The target is ChrR, a bacterial negative regulator of transcription. Its binding site lies toward the N-terminal end of the chain shown and consists mostly of loops, with a little helix and strand.

Target sequence: MMQPIVLRDLKAMAADSELAWEPFRSGIDIFRLYPAEPNEAAAALLRYQPGASVPYHRHTGFEHILVLSGSQTDDNGTYTAGTLVVNPPGTRHTVKSLDGCIVLAIWAKPVQIEE

The starting design is a 94-residue minibinder: NVKKDKKLIKKYMKKLVKLAKKPGIKPTNPKVKDAAVEIAEKAKKSKKAQKLFFKLLRKNFPKKAPRIEKLFKIFKKYGTPSNIALHFPHAVTQ

This is the structural model for those sequences.
Amino acid sequence: MMQPIVLRDLKAMAADSELAWEPFRSGIDIFRLYPAEPNEAAAALLRYQPGASVPYHRHTGFEHILVLSGSQTDDNGTYTAGTLVVNPPGTRHTVKSLDGCIVLAIWAKPVQIEE
Amino acid sequence: NVKKDKKLIKKYMKKLVKLAKKPGIKPTNPKVKDAAVEIAEKAKKSKKAQKLFFKLLRKNFPKKAPRIEKLFKIFKKYGTPSNIALHFPHAVTQ
């Protein structure tokens, strides 16, 4: 019988040395909250090393980014811990993290890199 | 009690190993998920039960065991050990 997933103190969990991060993109690690098929909805923690970026990309579905620690910058501003950014389908940006960050990311569809 | 928990862990691990070998078995199979949940539920009850679980993981799924052990510990600390039921079936059937 499947039950709801409960994760208490997500910020502390994300900082725990036993969390099993995996490579995701250059300078960016991922911890998936649950396994996801390539084109299905996903929820994950993403950890940006200082200076890491995602090239110009298009959102193909709704993407929700909650900054848990550090900061993340895109074309519209810099977002610090506690900020939720919602990127609707069809929007585009470059995102970077000068000093590093950890975010909760929930997306309906993966992004398309457009460089 | 600890003895009963260990017995059930062995029972459900044997079932899980048998199911994971079936051609075409999916991580979403209800019996696979239920076995994973039962193991996690019993393993959380004591350090001795957890040690048996990890021993059986290393025996039956040696390549996957380190990641599953880390997931169990994280979910024990920040969530519930049953959260592993989303990861454990996937790891052993893929």

All structures and binding outcomes here come from computed predictions, and none is measured. Every change is made in the binder, and each variant is built on and compared with the running best, initially the starting design.

Binder Lys33 rests on target Met2, Leu71 on Phe31, Tyr78 on Ala12, Met13 and Asp16, and His87 on Tyr34 and Pro35. Are K33M, L71F, Y78M and H87L together likely to make the binder stickier? No, it is predicted to be far less sticky. No reliable binding pose emerges. Losing the tyrosine's hydrogen bond to target Asp16 may contribute, but the changes cannot be separated.

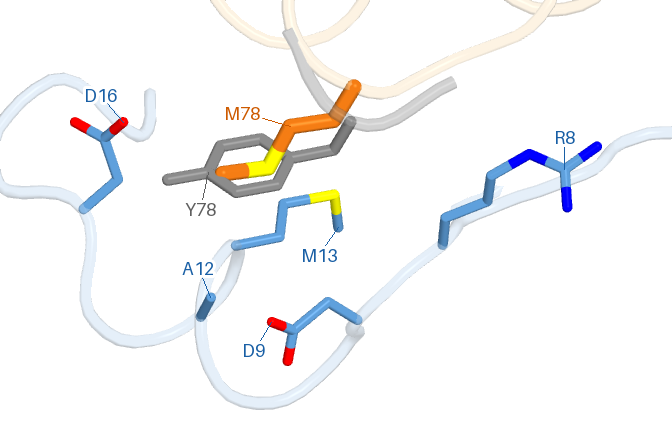
Y78M near target Arg8, Ala12, Met13 and Asp16, with the old side chain gray, the new one orange and target residues blue. Throughout, dashed lines are the polar contacts of just the one model drawn; the description keeps to bonds found in a majority of the models.

Binder Asp34 hydrogen-bonds to the backbone of target Met1, while Tyr78 also pairs its backbone with that of target Arg8. Do D34P and Y78S make a better binder? No, a far worse one is predicted, with no trustworthy placement. Proline may disturb the binder's second helix, and serine is probably too small to replace an aromatic ring.

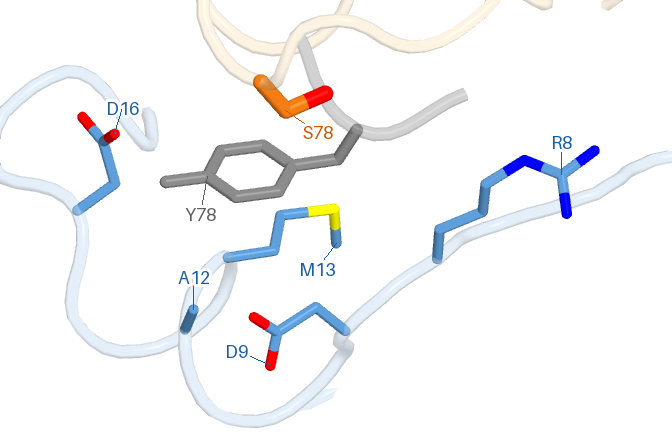
Y78S, overlaid on the earlier design's pose, near target Arg8, Ala12, Met13 and Asp16.

Binder Ser82, in the fifth helix, has no consistent contact with the target. Does the S82N variant retain less affinity than the running best? No, its predicted affinity is about the same. The longer asparagine reaches target Gln3, and binder Lys70 meets target Ala20, but these contacts apparently add little. The change is not kept.

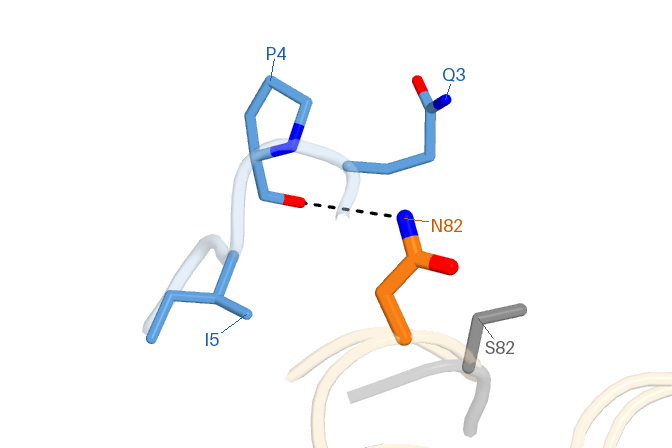
S82N beside target Gln3, Pro4 and Ile5.

Binder Leu86 lies against target Met2, Ile5 and Tyr34, His87 and His90 against target Pro35, and Tyr78 against the Met13 patch. Rank Y78Q, L86E, H87Y and H90M together against the running best: which binds more strongly? The running best, by a wide predicted margin. The variant's pose is uncertain. Placing a charge among nonpolar neighbours at position 86 and removing the ring at 78 are both plausible costs.

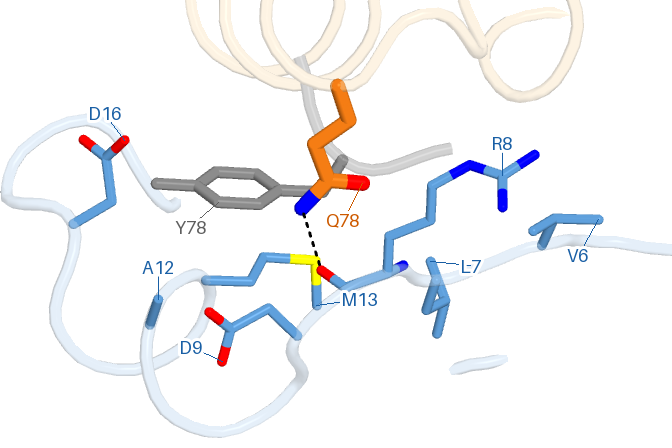
Y78Q near target Leu7, Arg8, Ala12, Met13 and Asp16.

Binder Asn83 touches target Ile5 and hydrogen-bonds to the Val6 backbone, while His87 bonds to the backbone of target Leu33. Are N83Y and H87Y likely to make the binder stickier? No, the prediction is less sticky. Tyr83 now covers target Ile5, Leu7 and Leu33 and takes over the Leu33 bond, while Tyr87 bonds to the target's Arg32 backbone and leaves Tyr34 and Pro35. The bulky pair may be trading away more useful packing than it gains.

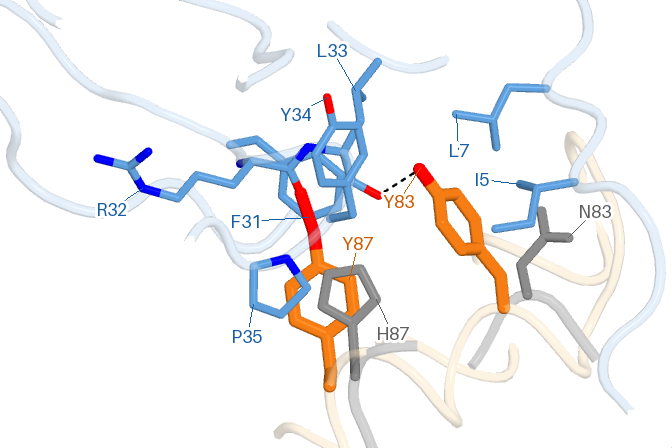
N83Y and H87Y among target Ile5, Leu7, Arg32, Leu33, Tyr34 and Pro35.

Binder Lys33 contacts target Met2, and Leu71, in the fourth helix, contacts target Phe31. Do K33Q and L71K make a better binder? No, a worse one is predicted. The complex is too uncertain for contacts to be read, though a charged lysine seems a poor substitute for leucine in a nonpolar contact.

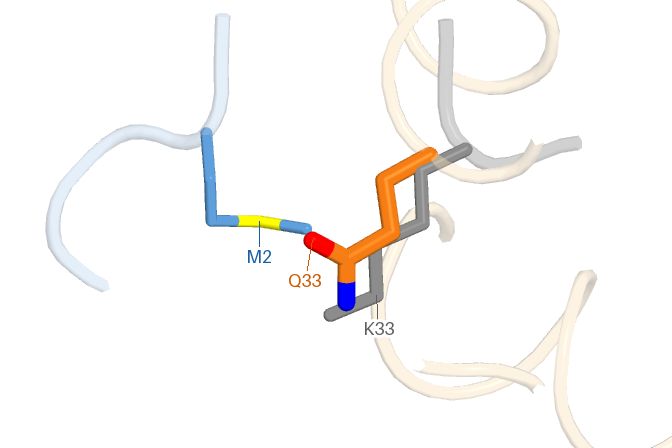
K33Q beside target Met2.

Binder Leu71 meets target Phe31, Ile74 spans Met13, Asp16, Glu18 and Leu19, Thr80 grazes Val6, and His87 lies on Tyr34 and Pro35. Does the variant with L71V, I74L, T80I and H87Y retain less affinity than the running best? Yes, far less is predicted, and it finds no dependable pose. Even conservative swaps alter side-chain shape and may spoil a close fit, but no single change can be blamed.

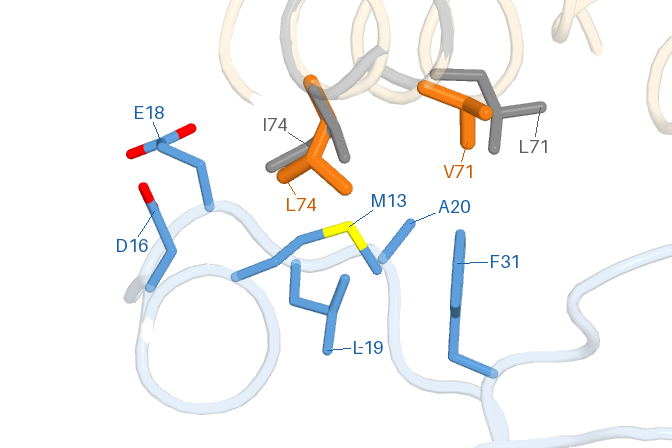
I74L and L71V near target Met13, Asp16, Glu18, Leu19 and Phe31.

Binder Arg67 and Lys77 form salt bridges with target Glu22 and Asp16, respectively. Lys33 touches target Met2, and the loop residue Gly79 skims target Val6 and Leu7. Which binds more strongly, the variant with K33R, R67P, K77A and G79A or the running best? The running best is predicted to be much stronger. The variant cannot be placed with confidence. It removes both bridging charges, and proline may also distort the fourth helix.

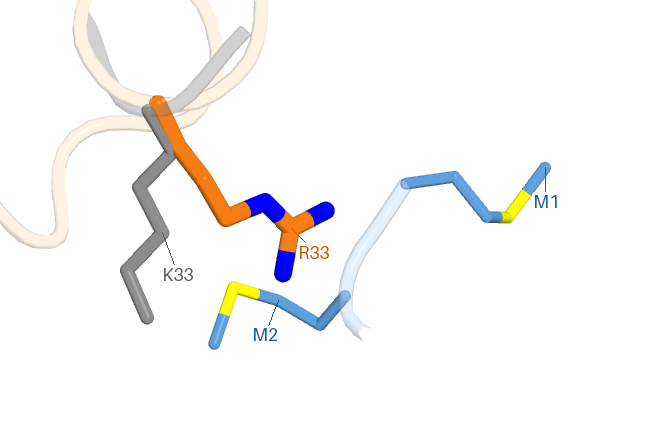
K33R, overlaid on the earlier design's pose, beside target Met1 and Met2.

Binder His87 bonds to the target's Leu33 backbone and rests on Tyr34 and Pro35, whereas Pro89 has no lasting contact. Are H87F and P89S likely to make the binder stickier? Yes, it is predicted to be stickier, and this variant becomes the running best.

Phe87 gives up the hydrogen bond but lies along target Arg32, Leu33, Tyr34 and Pro35, while Ser89 stays off the target. Binder Thr80 settles on target Val6 and Ser82 bonds to the target's Gln3 backbone, although Asn83 loses its Val6 bond. A nonpolar ring may suit this stretch, and replacing proline may steady the fifth helix, so the credit belongs to the pair.

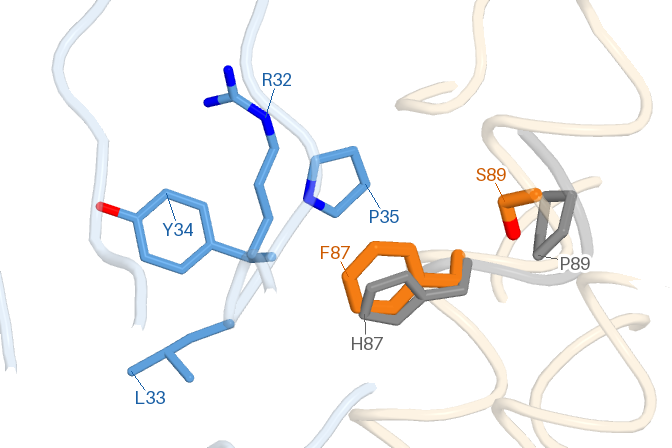
H87F and P89S with target Arg32, Leu33, Tyr34 and Pro35.

Binder Lys33 still leans on target Met2. Does K33Q alone make a better binder? Yes, it is predicted to, and the change is carried forward. Glutamine touches the same methionine, so the contacts do not explain the gain. The result suggests that L71K was the harmful partner in the earlier pairing, although the background has since changed.

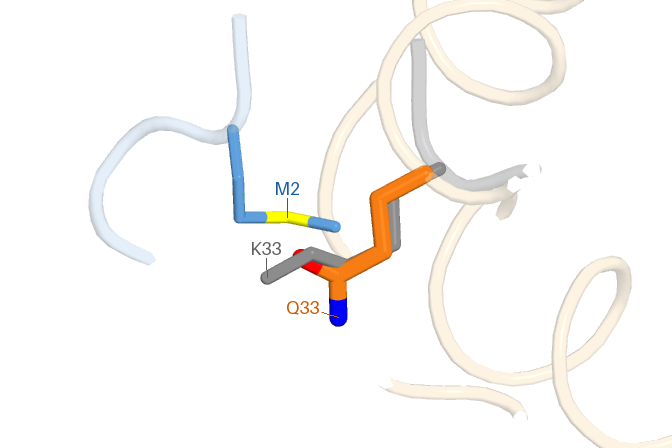
K33Q next to target Met2.

Binder Thr80, in the loop between the fourth and fifth helices, sits against target Val6. Does the T80M variant retain less affinity than the running best? Yes, it is predicted to retain less. Methionine still touches Val6, binder Asn83 regains its bond there, and Leu86 reaches target Pro35. However, binder Val37 loses its contact with target Met1 and Met2, and Ser82 its bond to Gln3. The longer side chain may shift the target's N-terminal segment.

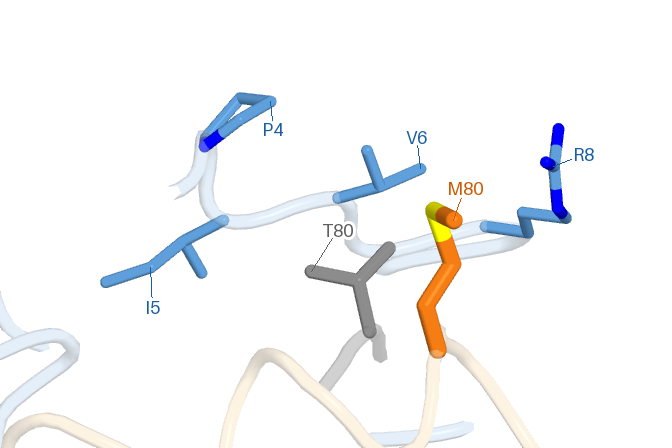
T80M near target Pro4, Ile5, Val6 and Arg8.

In the running best, binder Asn83 rests on target Ile5. Rank N83G against that design: which binds more strongly? Neither; they look equivalent in the prediction, and asparagine stays. Glycine only brushes Ile5, and binder Phe75 leaves target Phe31. Meanwhile, binder Thr80 gains hydrogen bonding to the target's Val6 backbone and Leu86 reaches target Pro35, which may offset the losses.

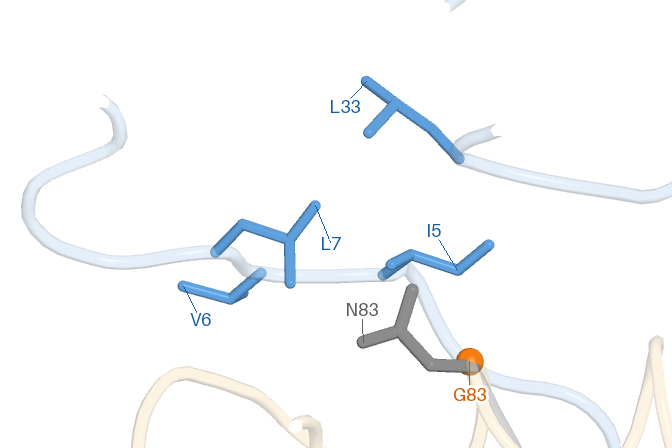
N83G near target Ile5, Val6, Leu7 and Leu33.

Binder Ser82 bonds to the target's Gln3 backbone, and His90 touches target Pro35 and hydrogen-bonds to Glu37. Binder Lys44 and Ile84 make no regular target contact. Are K44F, S82N, I84L and H90Y likely to make the binder stickier? Yes, stickier is the prediction, and all four enter the running best.

Asn82 keeps the backbone bond and adds packing against target Met2 and Gln3. Tyr90 holds Pro35 without the Glu37 bond, while Phe44 and Leu84 remain off the interface. Binder Asn83 recovers its bond to target Val6 and Leu86 meets Pro35, but Phe87 leaves target Arg32. The fifth helix may be seated better, though no change is isolated.

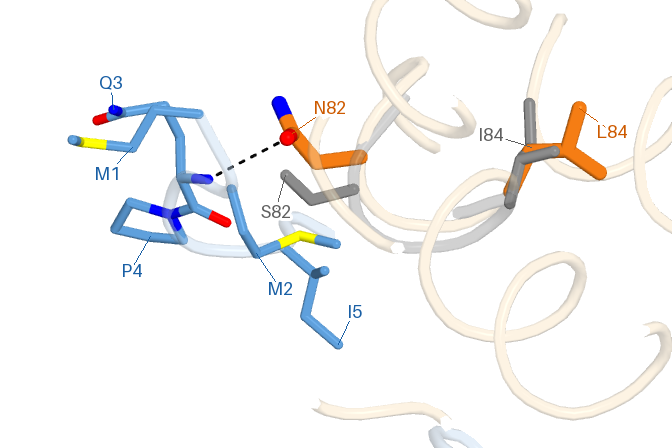
S82N and I84L with target Met1, Met2, Gln3, Pro4 and Ile5.

Binder Val37 nestles against target Met1 and Met2, and Asn83 engages target Ile5 and the Val6 backbone. Do V37K and N83L make a better binder? No, a far worse one is predicted, without a credible pose. Lysine would bring a charge to the nonpolar methionines, and leucine cannot make asparagine's side-chain hydrogen bond. Since glycine was tolerated at 83, that charge or leucine's bulk seems a likelier cause than the missing bond alone.

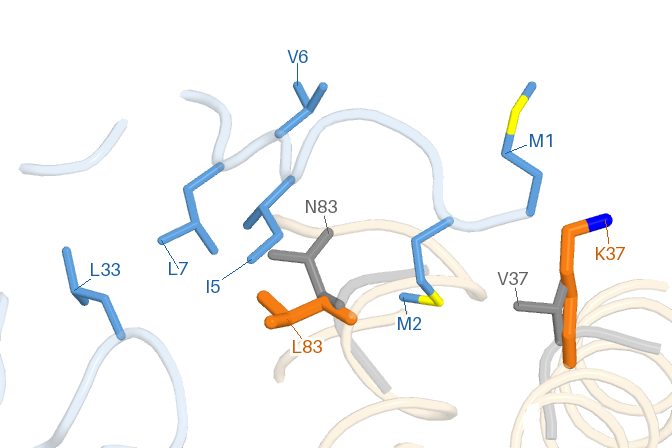
N83L and V37K near target Met1, Met2, Ile5, Val6 and Leu33.

Binder Asn82 touches target Met2 and Gln3 and bonds to the Gln3 backbone. Does the N82S variant retain less affinity than the running best? No, its computed affinity is about the same, and asparagine stays. Serine keeps both the bond and the packing at Gln3, although binder Asp34 and Asn83 lose their bonds to the target backbone. As with S82N alone, either small polar residue seems to serve, so the four-change gain probably depends on the other changes.

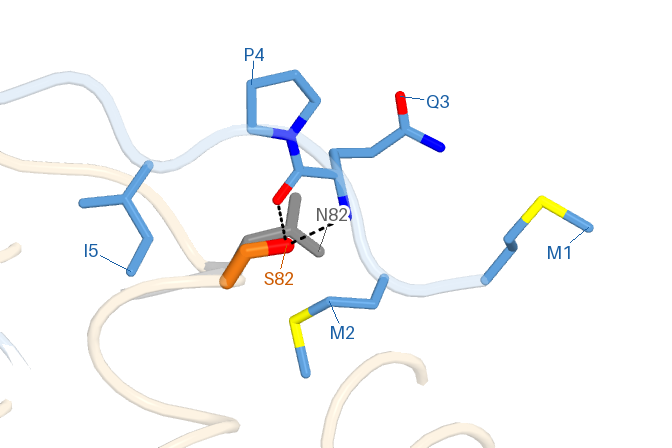
N82S beside target Met2, Gln3, Pro4 and Ile5.

Binder Ile74 lies across target Met13, Asp16, Glu18 and Leu19. Rank I74T against the running best: which binds more strongly? Neither; they are predicted to be about equal, and isoleucine stays. Threonine keeps only the Met13 contact, while binder Arg67 gains a hydrogen bond to the target's Ala20 backbone. This partly acidic patch may tolerate a smaller polar residue, or the new bond may compensate.

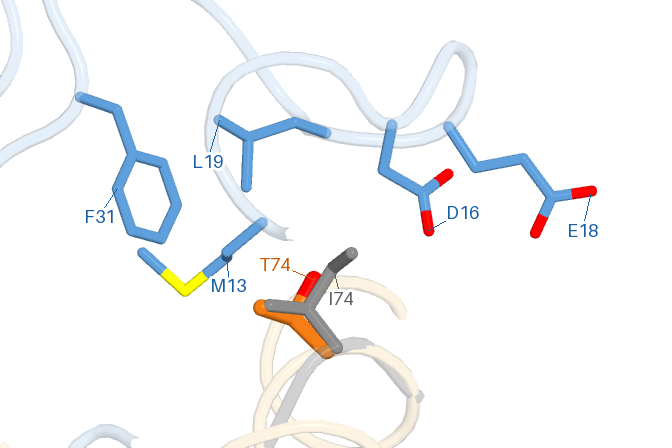
I74T near target Met13, Asp16, Glu18, Leu19 and Phe31.

The best design overall carries K33Q, K44F, S82N, I84L, H87F, P89S and H90Y. It is predicted to bind far better than the start, with a confidently modelled interface.

Final sequence: NVKKDKKLIKKYMKKLVKLAKKPGIKPTNPKVQDAAVEIAEKAFKSKKAQKLFFKLLRKNFPKKAPRIEKLFKIFKKYGTPNNLALFFSYAVTQ

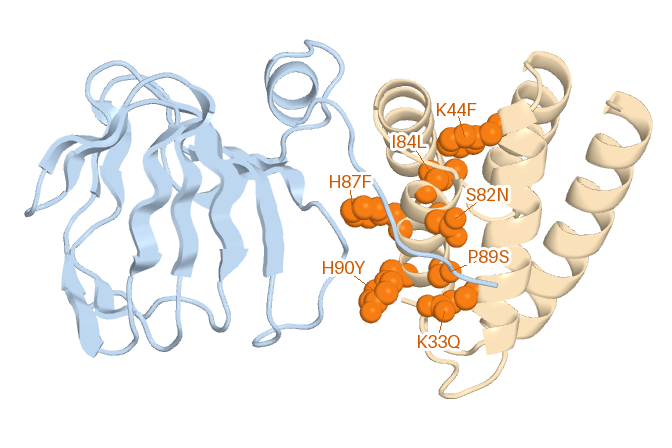
The whole final complex, with the target pale blue, the binder pale orange and side chains that differ from the start as orange spheres.

For this target, the predictions favor nonpolar packing supported by hydrogen bonds to its backbone. In the binder's fifth helix, that means Leu86, Phe87 and Tyr90 around target Pro35, although both rings arrived with other changes. Serine or asparagine at 82 holds the target's Gln3 backbone, asparagine or glycine fits at 83, and threonine is preferred to methionine at 80. Against the target's N-terminal methionines, the predictions favor glutamine over lysine at binder position 33, alongside the retained Asp34 and Val37.

In the fourth helix, the favored design keeps nonpolar Leu71 and Phe75 on target Phe31, Tyr78 on target Met13 and Asp16, and positive charges at 67 and 77 opposite target Glu22 and Asp16. Position 74 accepts isoleucine or threonine. The predictions disfavor variants that replace binder Tyr78, put charges at 37, 71 or 86, introduce proline into the contacting helices, or carry leucine or tyrosine at 83 or 87. Each of these warnings comes from combined changes, so it marks a risk rather than an established cause.